# Shaping a minibinder for a nucleoside diphosphate kinase regulator

The target is the nucleoside diphosphate kinase regulator from Aestuariivirga.

Target sequence: MNNGNARPPIVISDVDKSELSKIARSAASKLPDVAEELMIELERAEVCESGRVPLGVVRMYSVVRFTTDRGSEHSVMLVYPEDADIIRDRLSILSPMGTALIGLSEGQVMHWTDRNSQSRWLKVIEVDNQPRD

Starting binder: LDVDSIDLYIGNLISTGEKRIVVEEEITLEEMKKLLLLYGKLNKISKSLKNSIEIKGDYVIIREAGYEFIFTVENGKLVIEAKKL

Backbone model:
Amino acid sequence: MNNGNARPPIVISDVDKSELSKIARSAASKLPDVAEELMIELERAEVCESGRVPLGVVRMYSVVRFTTDRGSEHSVMLVYPEDADIIRDRLSILSPMGTALIGLSEGQVMHWTDRNSQSRWLKVIEVDNQPRD
Amino acid sequence: LDVDSIDLYIGNLISTGEKRIVVEEEITLEEMKKLLLLYGKLNKISKSLKNSIEIKGDYVIIREAGYEFIFTVENGKLVIEAKKL
């Protein structure tokens, strides 16, 4: 990790950390690189009680609007793998971008390494944590 | 559709184990080929045994992350099929 690409501080609920740790461990044999990255994020995160996570923080089921180093803008809901449906903009936590997004706050930039060892970044523009209608 | 959409689709197929998706957005065969070549260039997928991109007539084959992805256009829509190698 270089200083220009330092990982921003992230916040994750105690509930999300517990559930996501189980998912990362179960995925380690089939998706070792993503599982390792998810575990790194979970271990470095500031943990807080579920009801005290600030509203602008990406958590499971957040709708997140973000931009990337390639100039694109995307809006996705961050979900567990069994709920993933990228055609309906439901992005699995067990994807490189999904793992990079968890725990970020609005305005933060996250640097991550893709499946091809390319350095990438994304910037969180807006986080919607409203209950599902 | 853009290169990051392709990243998201591939990531989803790998994450879920799903074997096939159909993108409802319209695309021509020529547009698909150009998009996937750009994807390959930006992700430096070019000539290794584990990472390759190959155009075969009406479809494009990308090998990445221990998978083979076959891209084609059916009824004006992008179709992606995944096979774990």

Every structure and binding outcome described here is predicted by computation rather than measured.

## The middle of the first helix

The first mutant puts aspartate in place of Gly11, and predicted binding is much stronger. Glycine only grazes the target's Arg115, whereas aspartate forms a salt bridge with it and rests against target Pro96. Binder Ser15 also gains a hydrogen bond to the backbone of target Leu94, while binder Asn51 loses one to target Asn116. The new charge pair probably drives the gain. This mutant becomes the parent, the best design so far and the base for further changes.

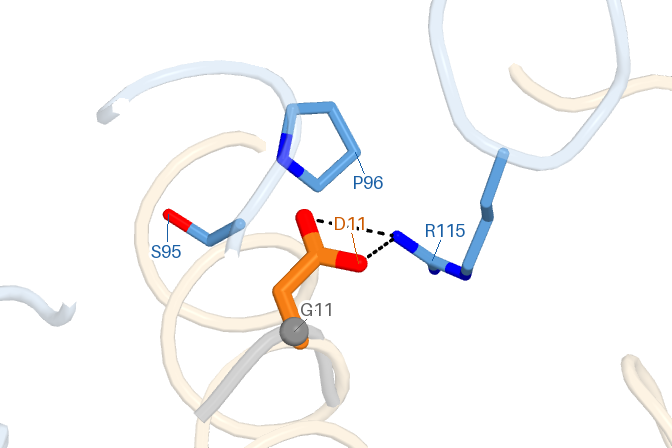
Aspartate (orange) in place of Gly11 (gray), with target Ser95, Pro96 and Arg115 (blue). These views use one predicted model apiece and draw its polar contacts as dashes; the discussion ignores those that don't recur across predictions.

Next come asparagine in place of Asp4, valine in place of Asp11 and isoleucine in place of Thr16. Predicted affinity decreases sharply, and the binder cannot be placed reliably. In the parent, Asp4 pairs with target Arg120 and hydrogen-bonds to target Thr68 and Ser72. Removing its charge along with that of Asp11 is a likely cause.

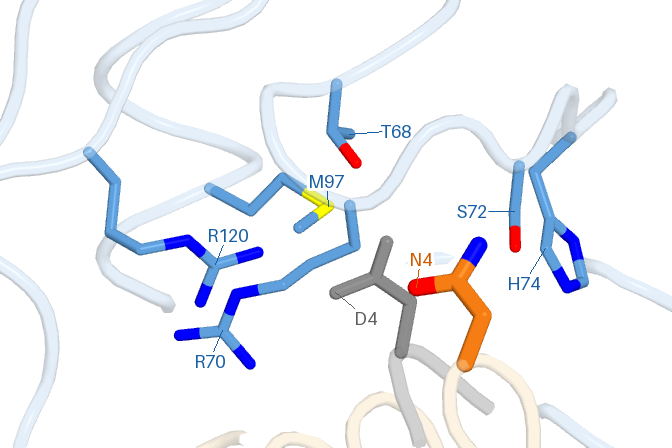
Asparagine in place of Asp4, with target Thr68, Ser72, His74 and Arg120.

With phenylalanine in place of both Leu8 and Leu42, lysine in place of Asp11 and alanine in place of Val22, the design is a far poorer predicted binder. Its position on the target is uncertain. Lysine may repel target Arg115, and phenylalanine may crowd the spot where binder Leu8 meets target His74, Ile86, Leu91 and Met97.

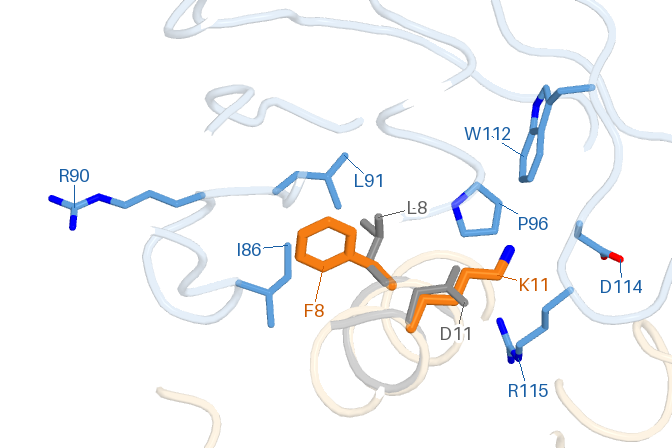
Phenylalanine in place of Leu8 and lysine in place of Asp11, overlaid on the parent's pose near target Ile86, Leu91 and Arg115.

## Along the first helix

Four changes arrive together: serine in place of Asp2, histidine in place of Asn12, isoleucine in place of Leu37 and alanine in place of Gly40. Predicted affinity increases, making this the new parent. Histidine keeps asparagine's contact with target Ile86 and extends to target Ala84. That broader contact may offset two lost hydrogen bonds, from binder Asp2 to target His74 and from binder Ser15 to target Ser92. Binder positions 37 and 40 make no lasting target contact, but no single change can take the credit.

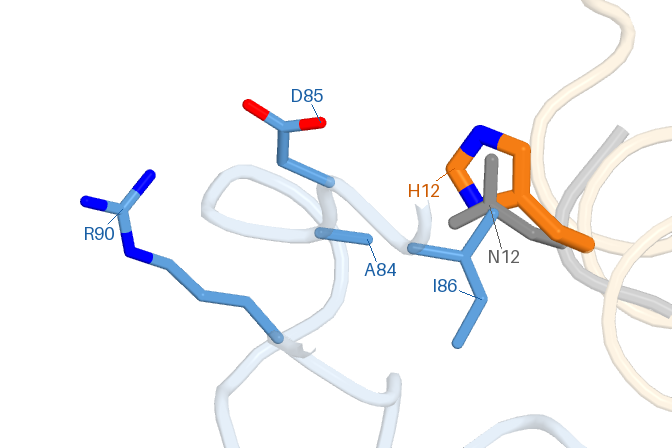
Histidine in place of Asn12, with target Ala84, Asp85 and Ile86.

Another mutant has glutamate in place of Asp4, asparagine in place of Tyr9, serine in place of Asp11 and glutamine in place of Asn43. It is far inferior by the score, and no trustworthy complex emerges. Serine cannot supply the salt bridge to target Arg115, and asparagine probably covers target Ile86 less well than tyrosine does.

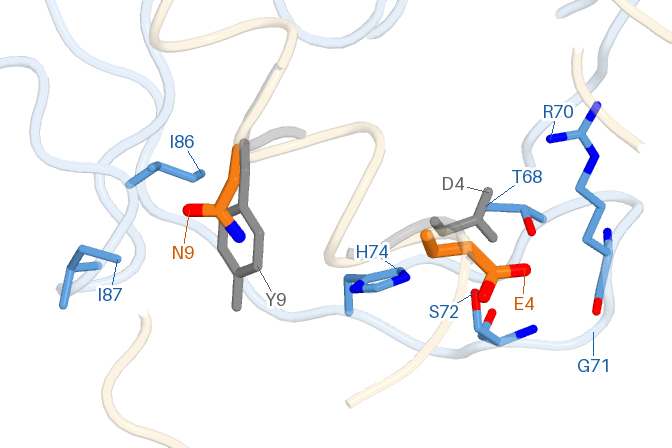
Glutamate in place of Asp4 and asparagine in place of Tyr9, overlaid on the parent's pose near target Thr68, Ser72 and Ile86.

Proline in place of Asp4, asparagine in place of His12 and threonine in place of Val22 make predicted binding much weaker. Proline touches target Arg70, Ser72 and His74 but offers neither aspartate's hydrogen bonds nor its salt bridge, a plausible source of the loss. Asparagine also gives up target Ala84, while binder position 22 stays peripheral.

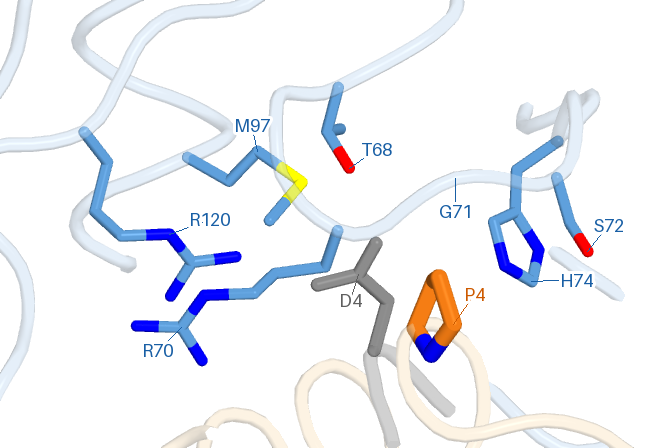
Proline in place of Asp4, with target Arg70, Ser72, His74 and Arg120.

## Around the target's arginines

With lysine in place of Glu64, in the binder's third strand, predicted affinity decreases steeply. Glutamate's salt bridge to target Arg115 and hydrogen bond to target Asn116 both disappear. The binder's Asp7, Ile10 and Tyr39 lose their contacts with that arginine too, suggesting that Glu64 holds the flexible side chain where several partners can reach it.

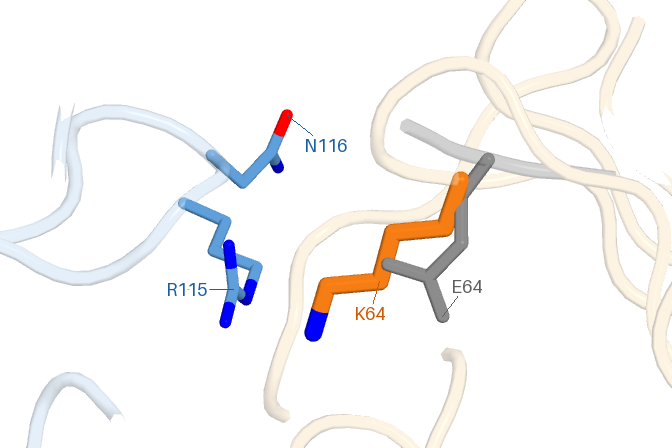
Lysine in place of Glu64, with target Arg115 and Asn116.

Serine in place of Asp4, glutamate in place of Asp11 and asparagine in place of Glu24 give a poorer predicted binder. Glutamate preserves the salt bridge to target Arg115, and binder position 24 has little contact to lose. Serine hydrogen-bonds to target Ser72 and His74 but lacks the links to target Thr68 and Arg120, hinting that polarity alone is not enough here.

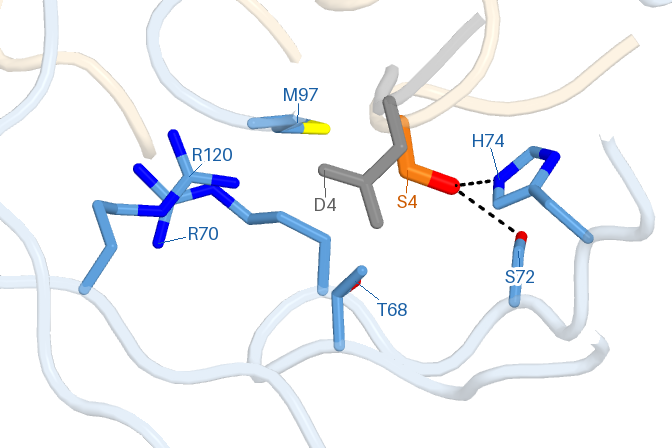
Serine in place of Asp4, with target Thr68, Ser72, His74 and Arg120.

## The target's isoleucine pair

Leucine in place of Ile21, in the first strand, leaves predicted binding about the same. Leucine touches target Ile86 as well as the original partner, target Ile87, but one greasy side chain seems to serve as well as the other. The parent keeps isoleucine.

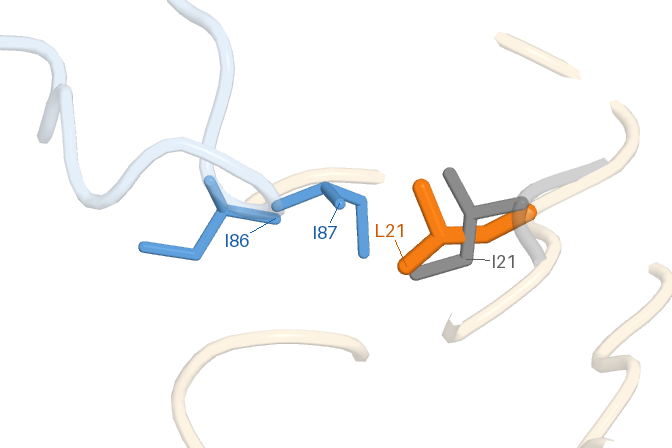
Leucine in place of Ile21, with target Ile86 and Ile87.

The next mutant carries aspartate in place of both Ser2 and Ser5, alanine in place of Tyr9 and phenylalanine in place of Ile21. Predicted binding is much weaker. Alanine hardly reaches target Ile86, which tyrosine covers in the parent, and the new aspartates only skim the target. Phenylalanine meets both target isoleucines, but perhaps cannot make up for the missing tyrosine ring.

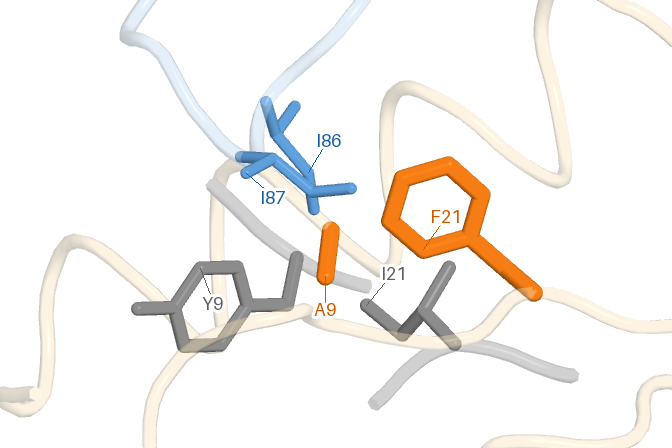
Phenylalanine in place of Ile21 and alanine in place of Tyr9, with target Ile86 and Ile87.

## The flanks of the interface

With arginine in place of Asp11, threonine in place of Val22 and phenylalanine in place of Asn43, the design is far inferior by the score. Its placement is too uncertain to read new contacts. Arginine would bring a like charge to target Arg115, and phenylalanine's side chain cannot reproduce asparagine's hydrogen bond to target Arg70.

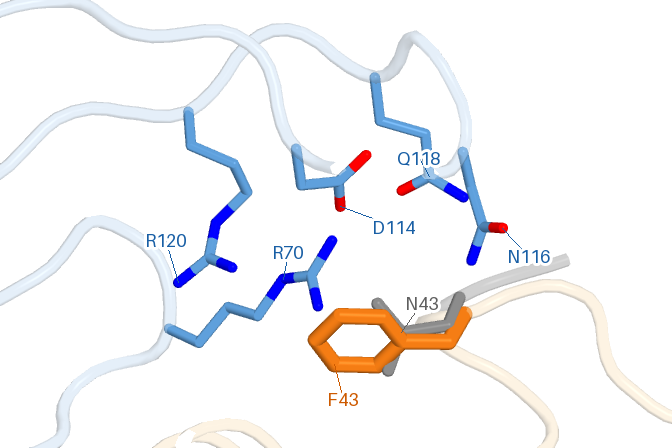
Phenylalanine in place of Asn43, with target Arg70, Gln118 and Arg120.

Valine in place of Ser15, asparagine in place of Ser48 and proline in place of Leu49 yield a better predicted binder, which becomes the parent. Valine trades serine's hydrogen bond to the backbone of target Leu94 for close contact with target Leu31, Leu94 and Ser95. A nonpolar side chain plausibly suits those leucines. The two loop changes have no persistent target contact, though they could contribute through the binder's shape.

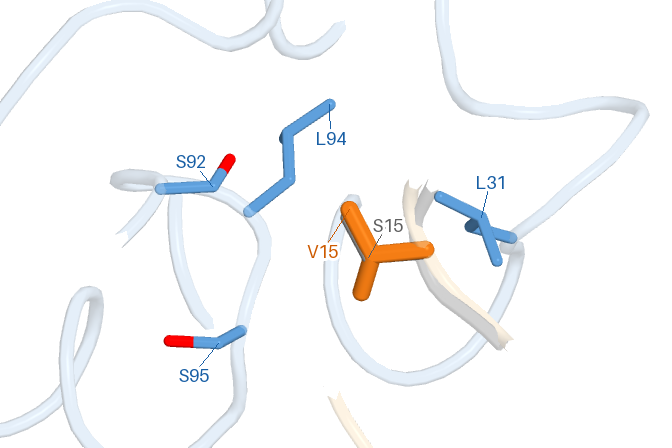
Valine in place of Ser15, with target Leu31, Leu94 and Ser95.

## The binder's strands and loops

This mutant combines arginine in place of Ile21, lysine in place of Glu24, alanine in place of Lys44 and glutamine in place of Glu64. Predicted affinity decreases greatly, even though the new lysine forms a salt bridge with target Asp89. Alanine largely loses touch with target Gln118. Glutamine keeps the hydrogen bond to target Asn116 but not the salt bridge to target Arg115, again suggesting that the negative charge matters.

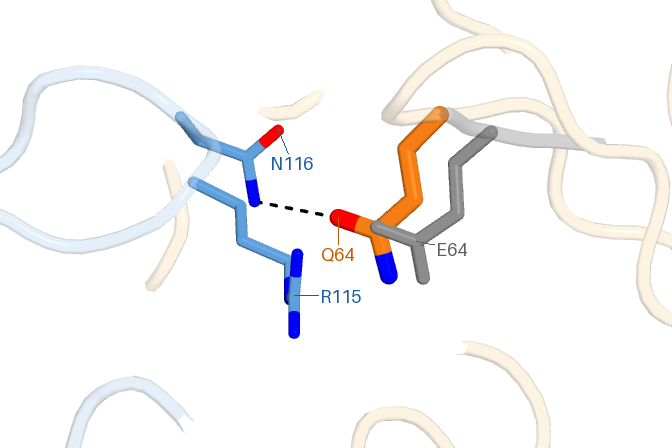
Glutamine in place of Glu64, with target Arg115 and Asn116.

With isoleucine in place of Val22, predicted affinity is essentially unchanged, and the parent stays. Either side chain only brushes target Ile87, so the extra carbon appears to have little to work with.

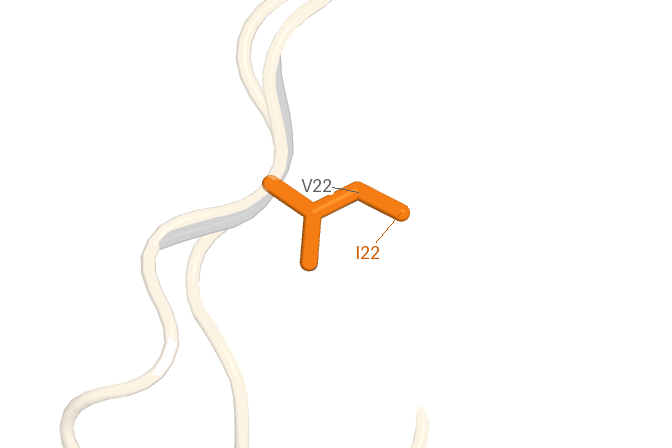
Isoleucine in place of Val22, with no target residue near enough to draw.

## The first helix's binding face

Aspartate in place of Ile10, isoleucine in place of His12 and tyrosine in place of Asn51 make a much poorer predicted binder, with no dependable bound arrangement. The parent's Ile10 lies against target Arg115, and its His12 spans target Ala84, Asp85 and Ile86. Disturbing either could hurt, but the contacts do not settle the cause.

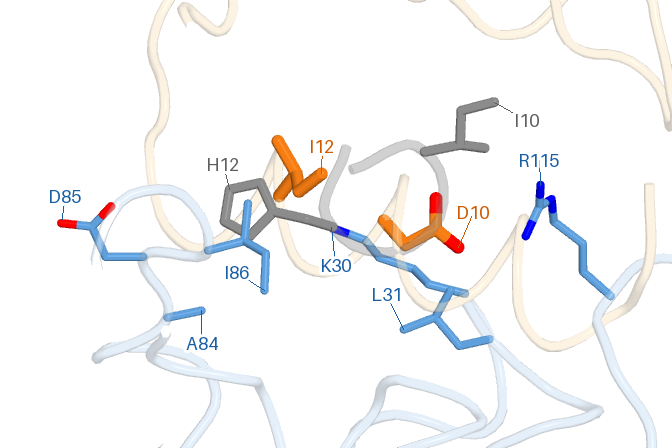
Isoleucine in place of His12 and aspartate in place of Ile10, overlaid on the parent's pose near target Ala84, Ile86 and Arg115.

With asparagine in place of Asp4, tryptophan in place of Asp7, valine in place of Thr16 and leucine in place of Asn43, predicted binding is far weaker. Tryptophan settles against target Met97, Trp112 and Arg115, but forfeits aspartate's salt bridges to target Arg70, Arg115 and Arg120. Binder position 4 loses its salt bridge too, and leucine drops the hydrogen bond to target Arg70. The added bulk apparently cannot replace this polar network.

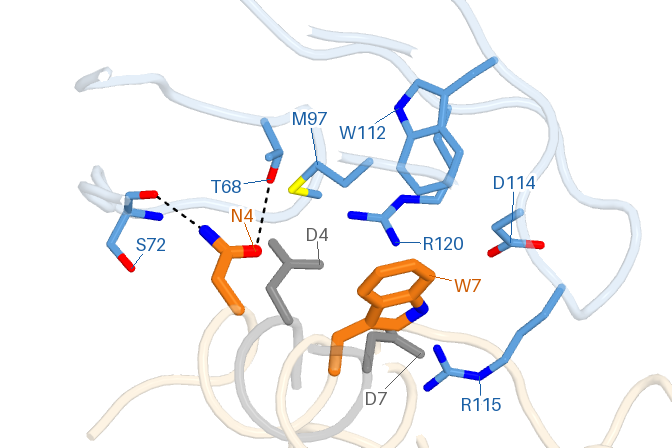
Asparagine in place of Asp4 and tryptophan in place of Asp7, with target Met97, Trp112, Arg115 and Arg120.

## The whole interface

The best design carries Ser2, Asp11, His12, Val15, Ile37, Ala40, Asn48 and Pro49. Its predicted binding is much stronger than the starting binder's, and its interface is modelled with confidence.

Final binder: LSVDSIDLYIDHLIVTGEKRIVVEEEITLEEMKKLLILYAKLNKISKNPKNSIEIKGDYVIIREAGYEFIFTVENGKLVIEAKKL

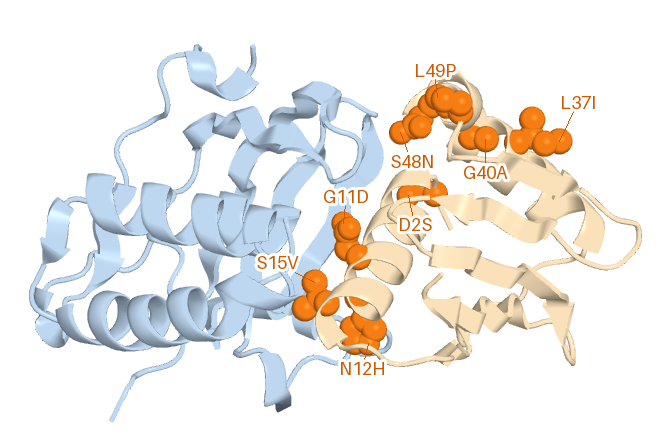
The final complex, with the target pale blue, the binder pale orange and the changed side chains as orange spheres.

Above all, the predictions favor acidic side chains facing the target's Arg70, Arg115 and Arg120. Single changes support the binder's Asp11 and Glu64, both paired with target Arg115. The case for binder Asp4 and Asp7 rests on combined changes. The binder's Tyr39 and Asn43 add hydrogen bonds to this cluster, and its Ile10 adds nonpolar contact.

Beside the charges, the favored binder covers the target's greasy surfaces. Its Leu8 and the rings of its Tyr9 and His12 meet target Ile86, while its small, nonpolar Val15 meets target Leu31 and Leu94, though none of these is tested alone. Binder positions 21 and 22 tolerate similar aliphatic side chains.

The predictions argue against neutralizing or reversing the acids at binder positions 4, 7, 11 and 64, even in exchange for new contacts, and more tentatively against shrinking the binder's Tyr9.